# Substitutions in a minibinder against a SUKH superfamily protein

The target is a SUKH superfamily protein from Cytophagales.

Target sequence: MDKTWLEPWGVVSESQKAAIKNQLQAEITLYHPLFEEQLEPIGRSFASDDVLFLREGGKLAVVHLTWSGPGDDEYPLTEFFSTWSEFASKKMALDNLSY

Starting binder: MSEEEIKRIRAEKIFRHQLKRVVAIIKEAKAKGEKVSEEHLMNRFFFKYDDPEDLERFRVELKEILKELQ

Folding the sequences together gives this model.
């Protein structure tokens, strides 16, 4: 089943991925839940600093990038979703209504 | 309305939304007695634009907002 994006969310282009990965690496410390996870940016919001990452096993994380230096065990703030449907209904659909 | 016109309208909506975000960020920083650099804002926003002309337009407007608010 193809994935459908709702504004403000959209697909991350290949040219955007390197900058996003570099910034995530700059913010994630050994204390953060995402430390050493293999993460692929797949979507981003134009209305916030939120980026959607694909995790192992088809799981997802929305990371609220700060565009600042290293975080801690809490920052960058992260929301976890088990499936695309969960992300779409609990995050993307609500953002579409409010942005 | 042609597909090109629809794309232009959507792009303008996004552009205006991004400028509103710039203003909000600067005002929040000012309330804390802080300044926001052009470099920080460009780094934070530049990845939302693929078209160099749109990015340059954004940079020009961002500079004007910084001049007005800081």
């Amino acid at each position: 089943m193809d994935k459908t994006w709702l504004e403000p969310w959209g697909v991350v282009s290949e040219s955007q991925k390197a900058a996003i990965k570099n910034q995530l690496q700059a913010e994630i410390t050994l204390y953060h839940p995402l430390f050493e996870e293999q993460l692929e940016p797949i979507g981003r919001s134009f209305a916030s600093d939120d980026v959607l990452f694909l995790r192992e096993g088809g799981k997802l994380a929305v990371v609220h990038l700060t565009w600042s230096g290293p975080g801690d065990d809490e920052y960058p703030l992260t929301e976890f979703f088990s499936t695309w449907s969960e992300f779409a209904s609990k995050k993307m659909a609500l953002d579409n209504l409010s942005y | 309305m042609s597909e090109e016109e629809i794309k232009r309208i959507r792009a303008e909506k996004i552009f205006r939304h991004q400028l509103k975000r710039v203003v909000a960020i600067i005002k929040e920083a000012k309330a804390k007695g802080e300044k926001v650099s052009e470099e920080h804002l460009m780094n934070r926003f530049f990845f939302k634009y693929d078209d160099p002309e749109d990015l340059e337009r954004f940079r020009v407007e961002l500079k004007e907002i910084l001049k007005e608010l800081q």

All structures here are computed rather than measured, so every effect on binding is a prediction.

## The two helices and the target's acidic residues

Trial 1. In the starting binder, the first parent, Arg10 forms a salt bridge with target Glu7, Arg44 touches target Asp49 and Trp67, and Lys48 hydrogen-bonds to the target backbone at Ser45 and Ser48. Is a variant with Arg10→Tyr, Arg44→Lys and Lys48→Met predicted to outperform the parent?

Result: No, it underperforms. No reliable binding pose emerges. Lost polar contacts may be responsible, but no single substitution can be blamed.

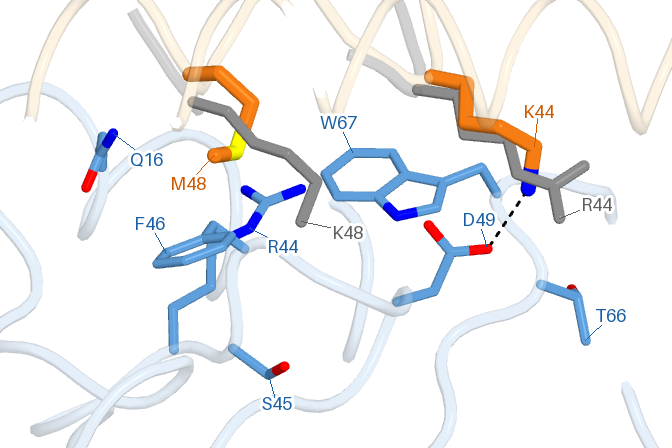
Lys48→Met and Arg44→Lys near target Ser45, Asp49 and Trp67, with old side chains gray, new ones orange and target residues blue. The close-ups each come from a single predicted structure, whose polar contacts are dashed; the text goes by what most predictions agree on, which may be fewer bonds.

Trial 2. Binder Ile6, in helix 1, makes no lasting contact with the target. What does Ile6→Leu do to predicted affinity?

Result: It leaves it about unchanged, and the parent stays. Leucine makes no lasting contact either, which probably explains the indifference.

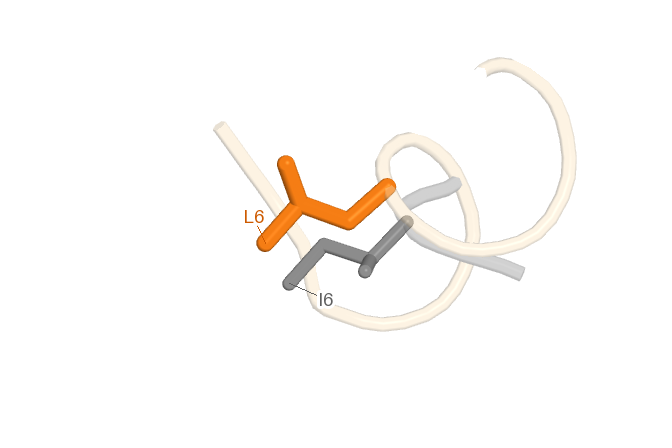
Ile6→Leu, with no target residue close enough to draw.

Trial 3. Binder Ile14 rests on target Phe46, Arg21 contacts target Ala47, Ser48 and Asp49, and Arg44 meets target Asp49 and Trp67. Are Ile14→Lys, Arg21→Phe and Arg44→Gln tolerated together?

Result: No, predicted affinity drops. The variant cannot be placed with confidence. Removing both salt bridges to target Asp49 is one plausible cause, and putting a charge beside target Phe46 is another.

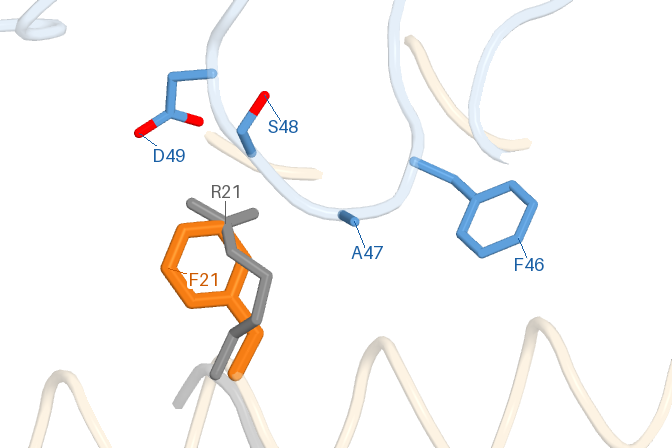
Arg21→Phe beside target Phe46, Ala47, Ser48 and Asp49.

Trial 4. In binder helix 2, Phe47 touches target Gln16 and Trp67, Arg44 pairs with target Asp49, and Lys48 bonds to the target backbone. Is the combination of Arg44→Gln, Phe47→Arg and Lys48→Ser expected to beat the parent?

Result: No, it does worse. Its pose is uncertain. A salt bridge, an aromatic ring and a long hydrogen-bond donor go at once, so their effects cannot be separated.

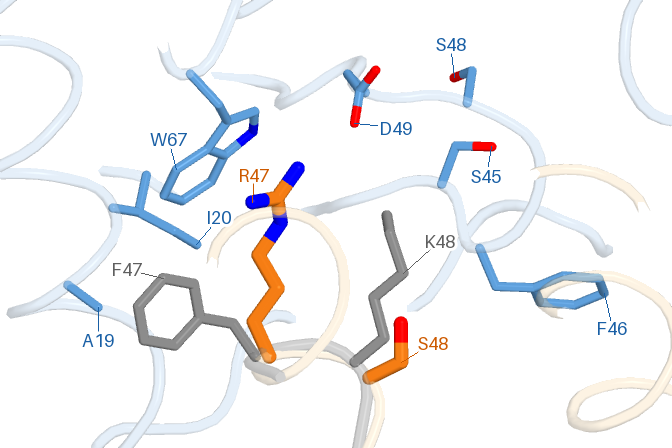
Phe47→Arg and Lys48→Ser, overlaid on the parent's pose, near target Ile20, Ser45, Ser48 and Trp67.

Trial 5. Binder Arg10 lies against target Glu7 and pairs with its charge. How does Arg10→Lys affect predicted affinity?

Result: It stays about level, and the parent is kept. Lysine only grazes Glu7, while binder Arg21 gains a hydrogen bond to the backbone of target Ser48. The original salt bridge seems dispensable.

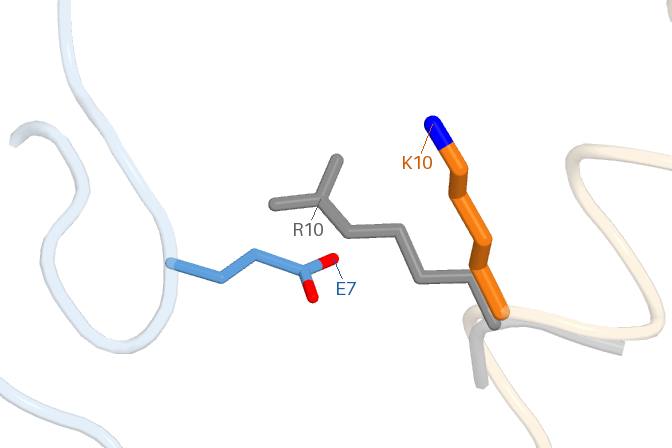
Arg10→Lys beside target Glu7.

Trial 6. Binder Arg44 pairs with target Asp49 and leans on target Trp67. Is Arg44→His tolerated on its own?

Result: No, modelled binding weakens. No dependable pose is found. Histidine is shorter and mostly neutral, so it probably cannot reproduce arginine's reach and charge.

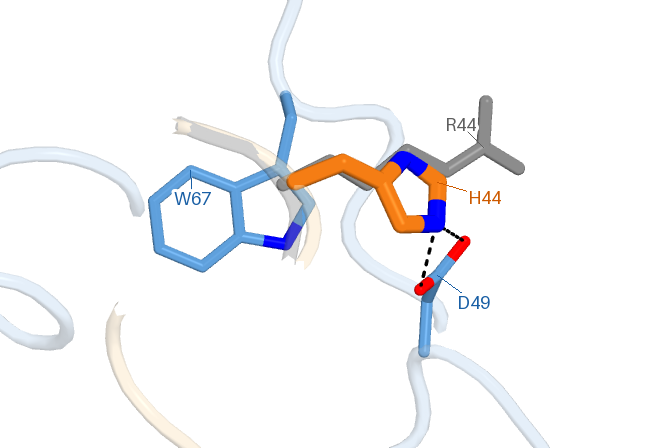
Arg44→His beside target Asp49 and Trp67.

## Around target Phe46 and Tyr99

Trial 7. Binder Lys13 contacts target Glu7 and Tyr99, Gln18 hydrogen-bonds to the backbone of target Phe46, and loop residue Asp50 bonds to target Gln16. Is a variant with Lys13→Glu, Gln18→Asn and Asp50→Glu predicted to bind better?

Result: No, it falls behind the parent. Its placement is unresolved. Reversing a charge beside target Glu7 could hurt, as could changing the lengths of two hydrogen-bonding side chains.

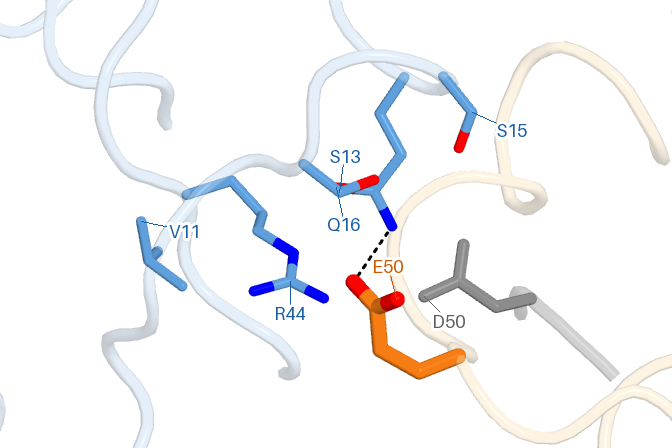
Asp50→Glu near target Ser13, Ser15 and Gln16.

Trial 8. Binder Gln18 reaches from helix 1 to the backbone of target Phe46. What does Gln18→Phe alone do to computed affinity?

Result: It lowers it. The complex cannot be modelled confidently. A phenyl ring cannot make the amide's hydrogen bond, and its bulk may also crowd the target loop.

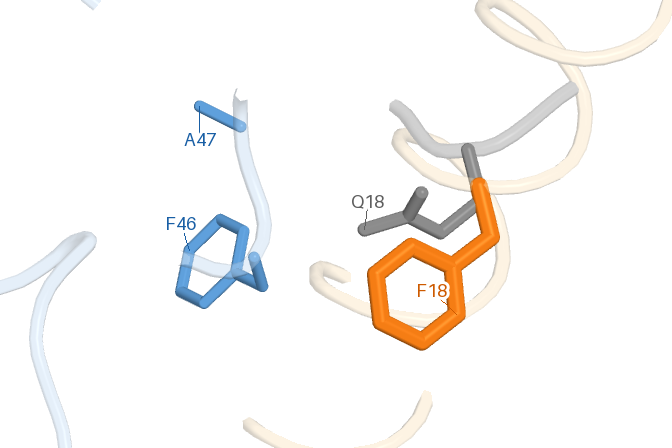
Gln18→Phe beside target Phe46 and Ala47.

Trial 9. Binder His17, also in helix 1, rests against target Ala47. Is His17→Phe tolerated?

Result: Yes, and predicted affinity even improves, making this the new parent. Phe17 contacts target Phe46, Ala47 and Tyr99, and binder His40 gains a hydrogen bond to the backbone of target Trp67. A nonpolar ring probably suits the largely aromatic patch better than polar histidine does.

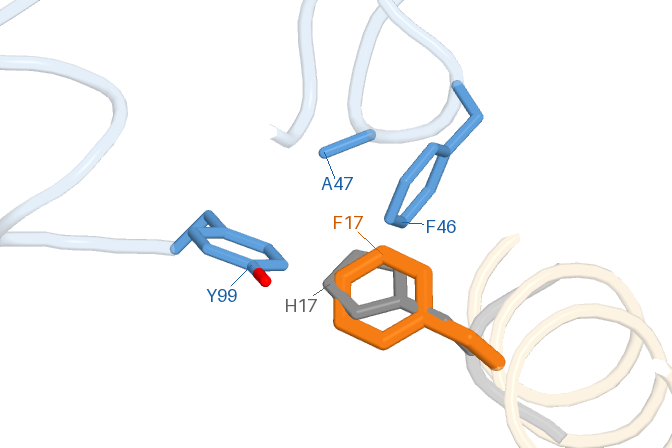
His17→Phe among target Phe46, Ala47 and Tyr99.

## The end of helix 2

Trial 10. Binder Lys48 hydrogen-bonds to the backbone of target Ser45 and Ser48. Is Lys48→Thr predicted to outperform the parent?

Result: No, it underperforms. Threonine only brushes target Gln16 and Arg44. It is probably too short to offer anything in place of the lost bonds, and its branched shape is generally less suited to helices.

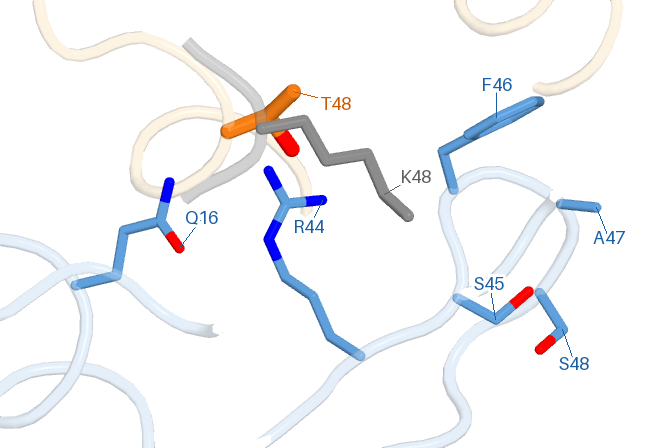
Lys48→Thr near target Gln16, Arg44, Ser45 and Ser48.

Trial 11. The parent still has Lys48 and its bonds to the target backbone. What does Lys48→Leu do to predicted affinity?

Result: It raises it, and Leu48 is carried forward. Leucine settles against target Arg44, although binder Arg21 now lies close to that same positively charged residue. Packing and leucine's preference for helices may outweigh the lost bonds and any repulsion.

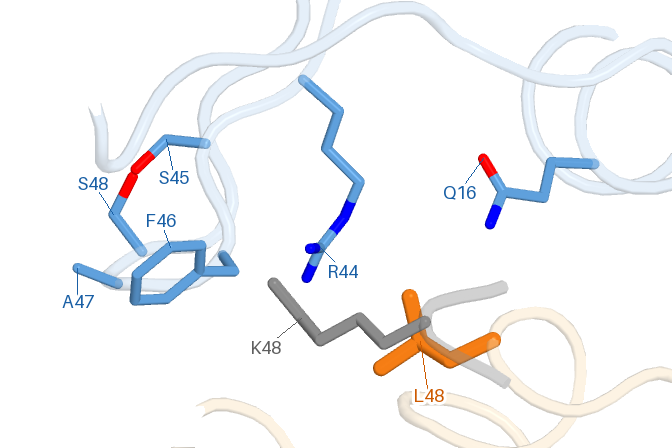
Lys48→Leu near target Arg44, Ser45 and Ser48.

Trial 12. Binder Phe47 now nestles among target Gln16, Ala19, Ile20, Arg44 and Trp67. Is Phe47→Leu tolerated?

Result: No, predicted affinity falls sharply. Leucine keeps target Gln16, Ile20 and Trp67 and adds a backbone hydrogen bond to Gln16, but loses Ala19 and Arg44. New contacts from binder Phe46, Leu48 and Asp50 do not compensate. The site appears to need the larger, flat ring.

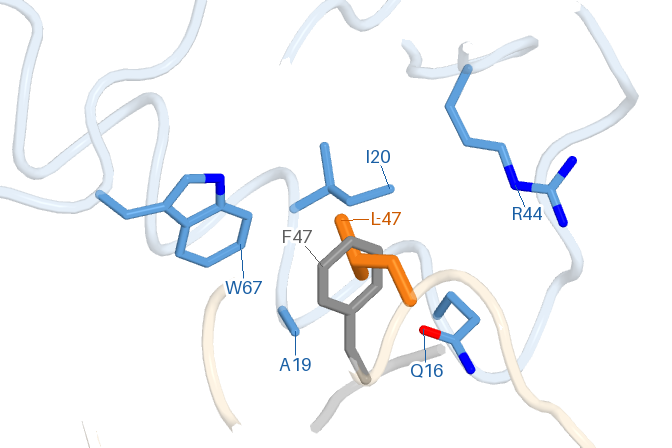
Phe47→Leu among target Gln16, Ala19, Ile20, Arg44 and Trp67.

## The patch facing binder position 17

Trial 13. Binder Phe17 touches target Phe46, Ala47 and Tyr99. Is the reversion Phe17→His expected to bind better than the parent?

Result: No, it does worse. Histidine retains target Phe46 and Ala47 but misses Tyr99, and binder Phe47 loses its contact with target Arg44. This agrees with trial 9 and suggests that covering the whole patch matters.

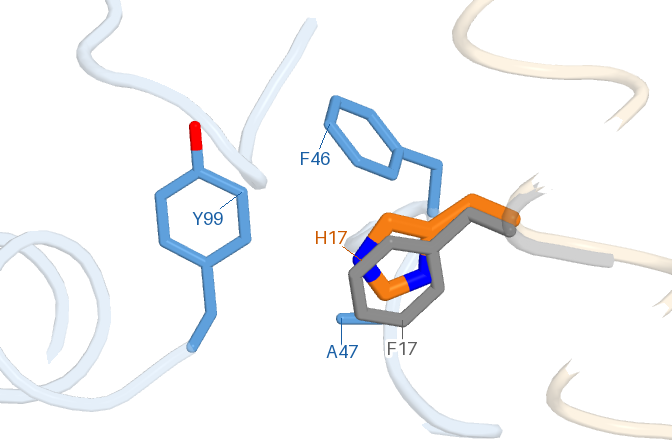
Phe17→His beside target Phe46, Ala47 and Tyr99.

Trial 14. The parent's Phe17 still spans those three target residues. How does Phe17→Gln affect modelled affinity?

Result: It lowers it greatly. Glutamine touches only target Phe46, and added contacts from binder Arg10 and Phe47 do not make up the difference. The order of phenylalanine, histidine and glutamine suggests that both a ring and a nonpolar surface help.

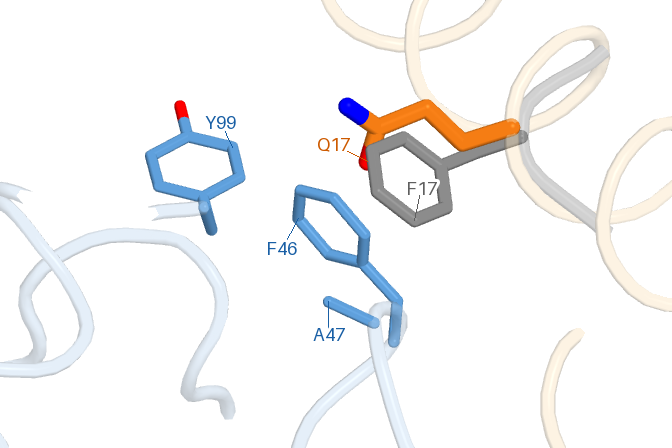
Phe17→Gln beside target Phe46, Ala47 and Tyr99.

## Around target Gln16 and Trp67

Trial 15. Binder Arg10 pairs with target Glu7, Leu48 lies against target Arg44, and loop residue Tyr49 has no persistent target contact. Are Arg10→Lys, Leu48→Lys and Tyr49→Phe tolerated together?

Result: Yes, and predicted affinity improves, so all three enter the parent. Lys10 only skims target Glu7, Lys48 restores the bonds to target Ser45 and Ser48, and the backbone of Phe49 hydrogen-bonds to target Gln16.

Elsewhere, binder Asn43 gains contact with target Trp67, binder Phe46 meets target Gln16 and Ala19, and binder Arg21 is no longer close to target Arg44. Binder Phe47 and Asp50 lose contacts with target Ala19 and Ser15, respectively. Since Lys10 was neutral earlier and Lys48 trailed leucine, Phe49 is a plausible contributor, but no variant isolates it.

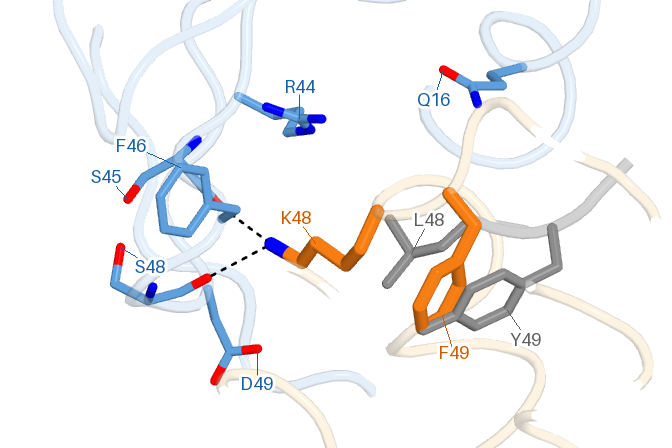
Leu48→Lys and Tyr49→Phe near target Gln16, Arg44, Ser45 and Ser48.

Trial 16. Binder Arg44 still pairs with target Asp49 and lies against target Trp67. Is Arg44→Tyr predicted to outperform the parent?

Result: No, it underperforms by a wide margin. No trustworthy pose emerges. As with histidine, a ring apparently cannot replace a long, positively charged side chain here.

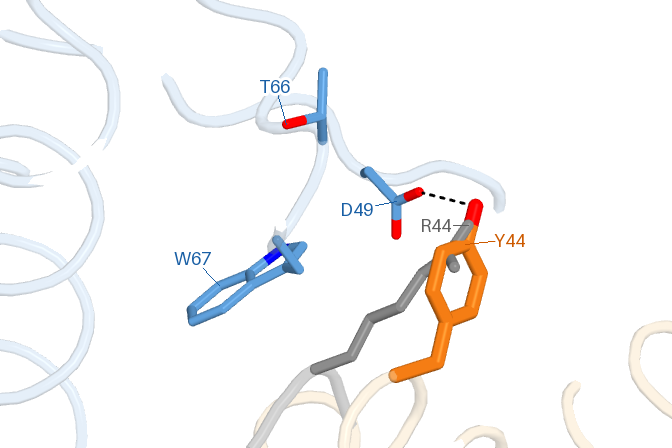
Arg44→Tyr near target Asp49, Thr66 and Trp67.

## The whole interface

The best design comes from trial 15 and is predicted to bind far better than the start, with a confidently modelled interface. It carries Arg10→Lys, His17→Phe and Tyr49→Phe, with position 48 back at lysine.

Final binder: MSEEEIKRIKAEKIFRFQLKRVVAIIKEAKAKGEKVSEEHLMNRFFFKFDDPEDLERFRVELKEILKELQ

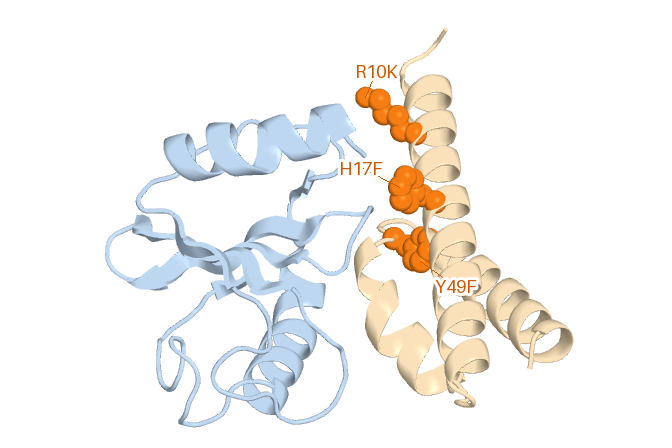
The final complex, with the target pale blue, the binder pale orange and side chains that differ from the start as orange spheres.

The predictions favor two phenylalanines on the binder: Phe17 against target Phe46, Ala47 and Tyr99, and Phe47 among target Gln16, Ile20, Arg44, Val51 and Trp67. They also favor keeping binder Arg44 for target Asp49 and Trp67, and binder Gln18 for its bond to the target backbone. Binder Lys13, Ile14 and Arg21 add contacts, though they were changed only in combinations.

Binder position 48 can use either lysine's hydrogen bonds or leucine's packing, position 10 accepts arginine or lysine, and Phe49 is supported only as part of a group. The predictions argue against histidine or glutamine at 17, phenylalanine at 18, histidine or tyrosine at 44, leucine at 47 and threonine at 48.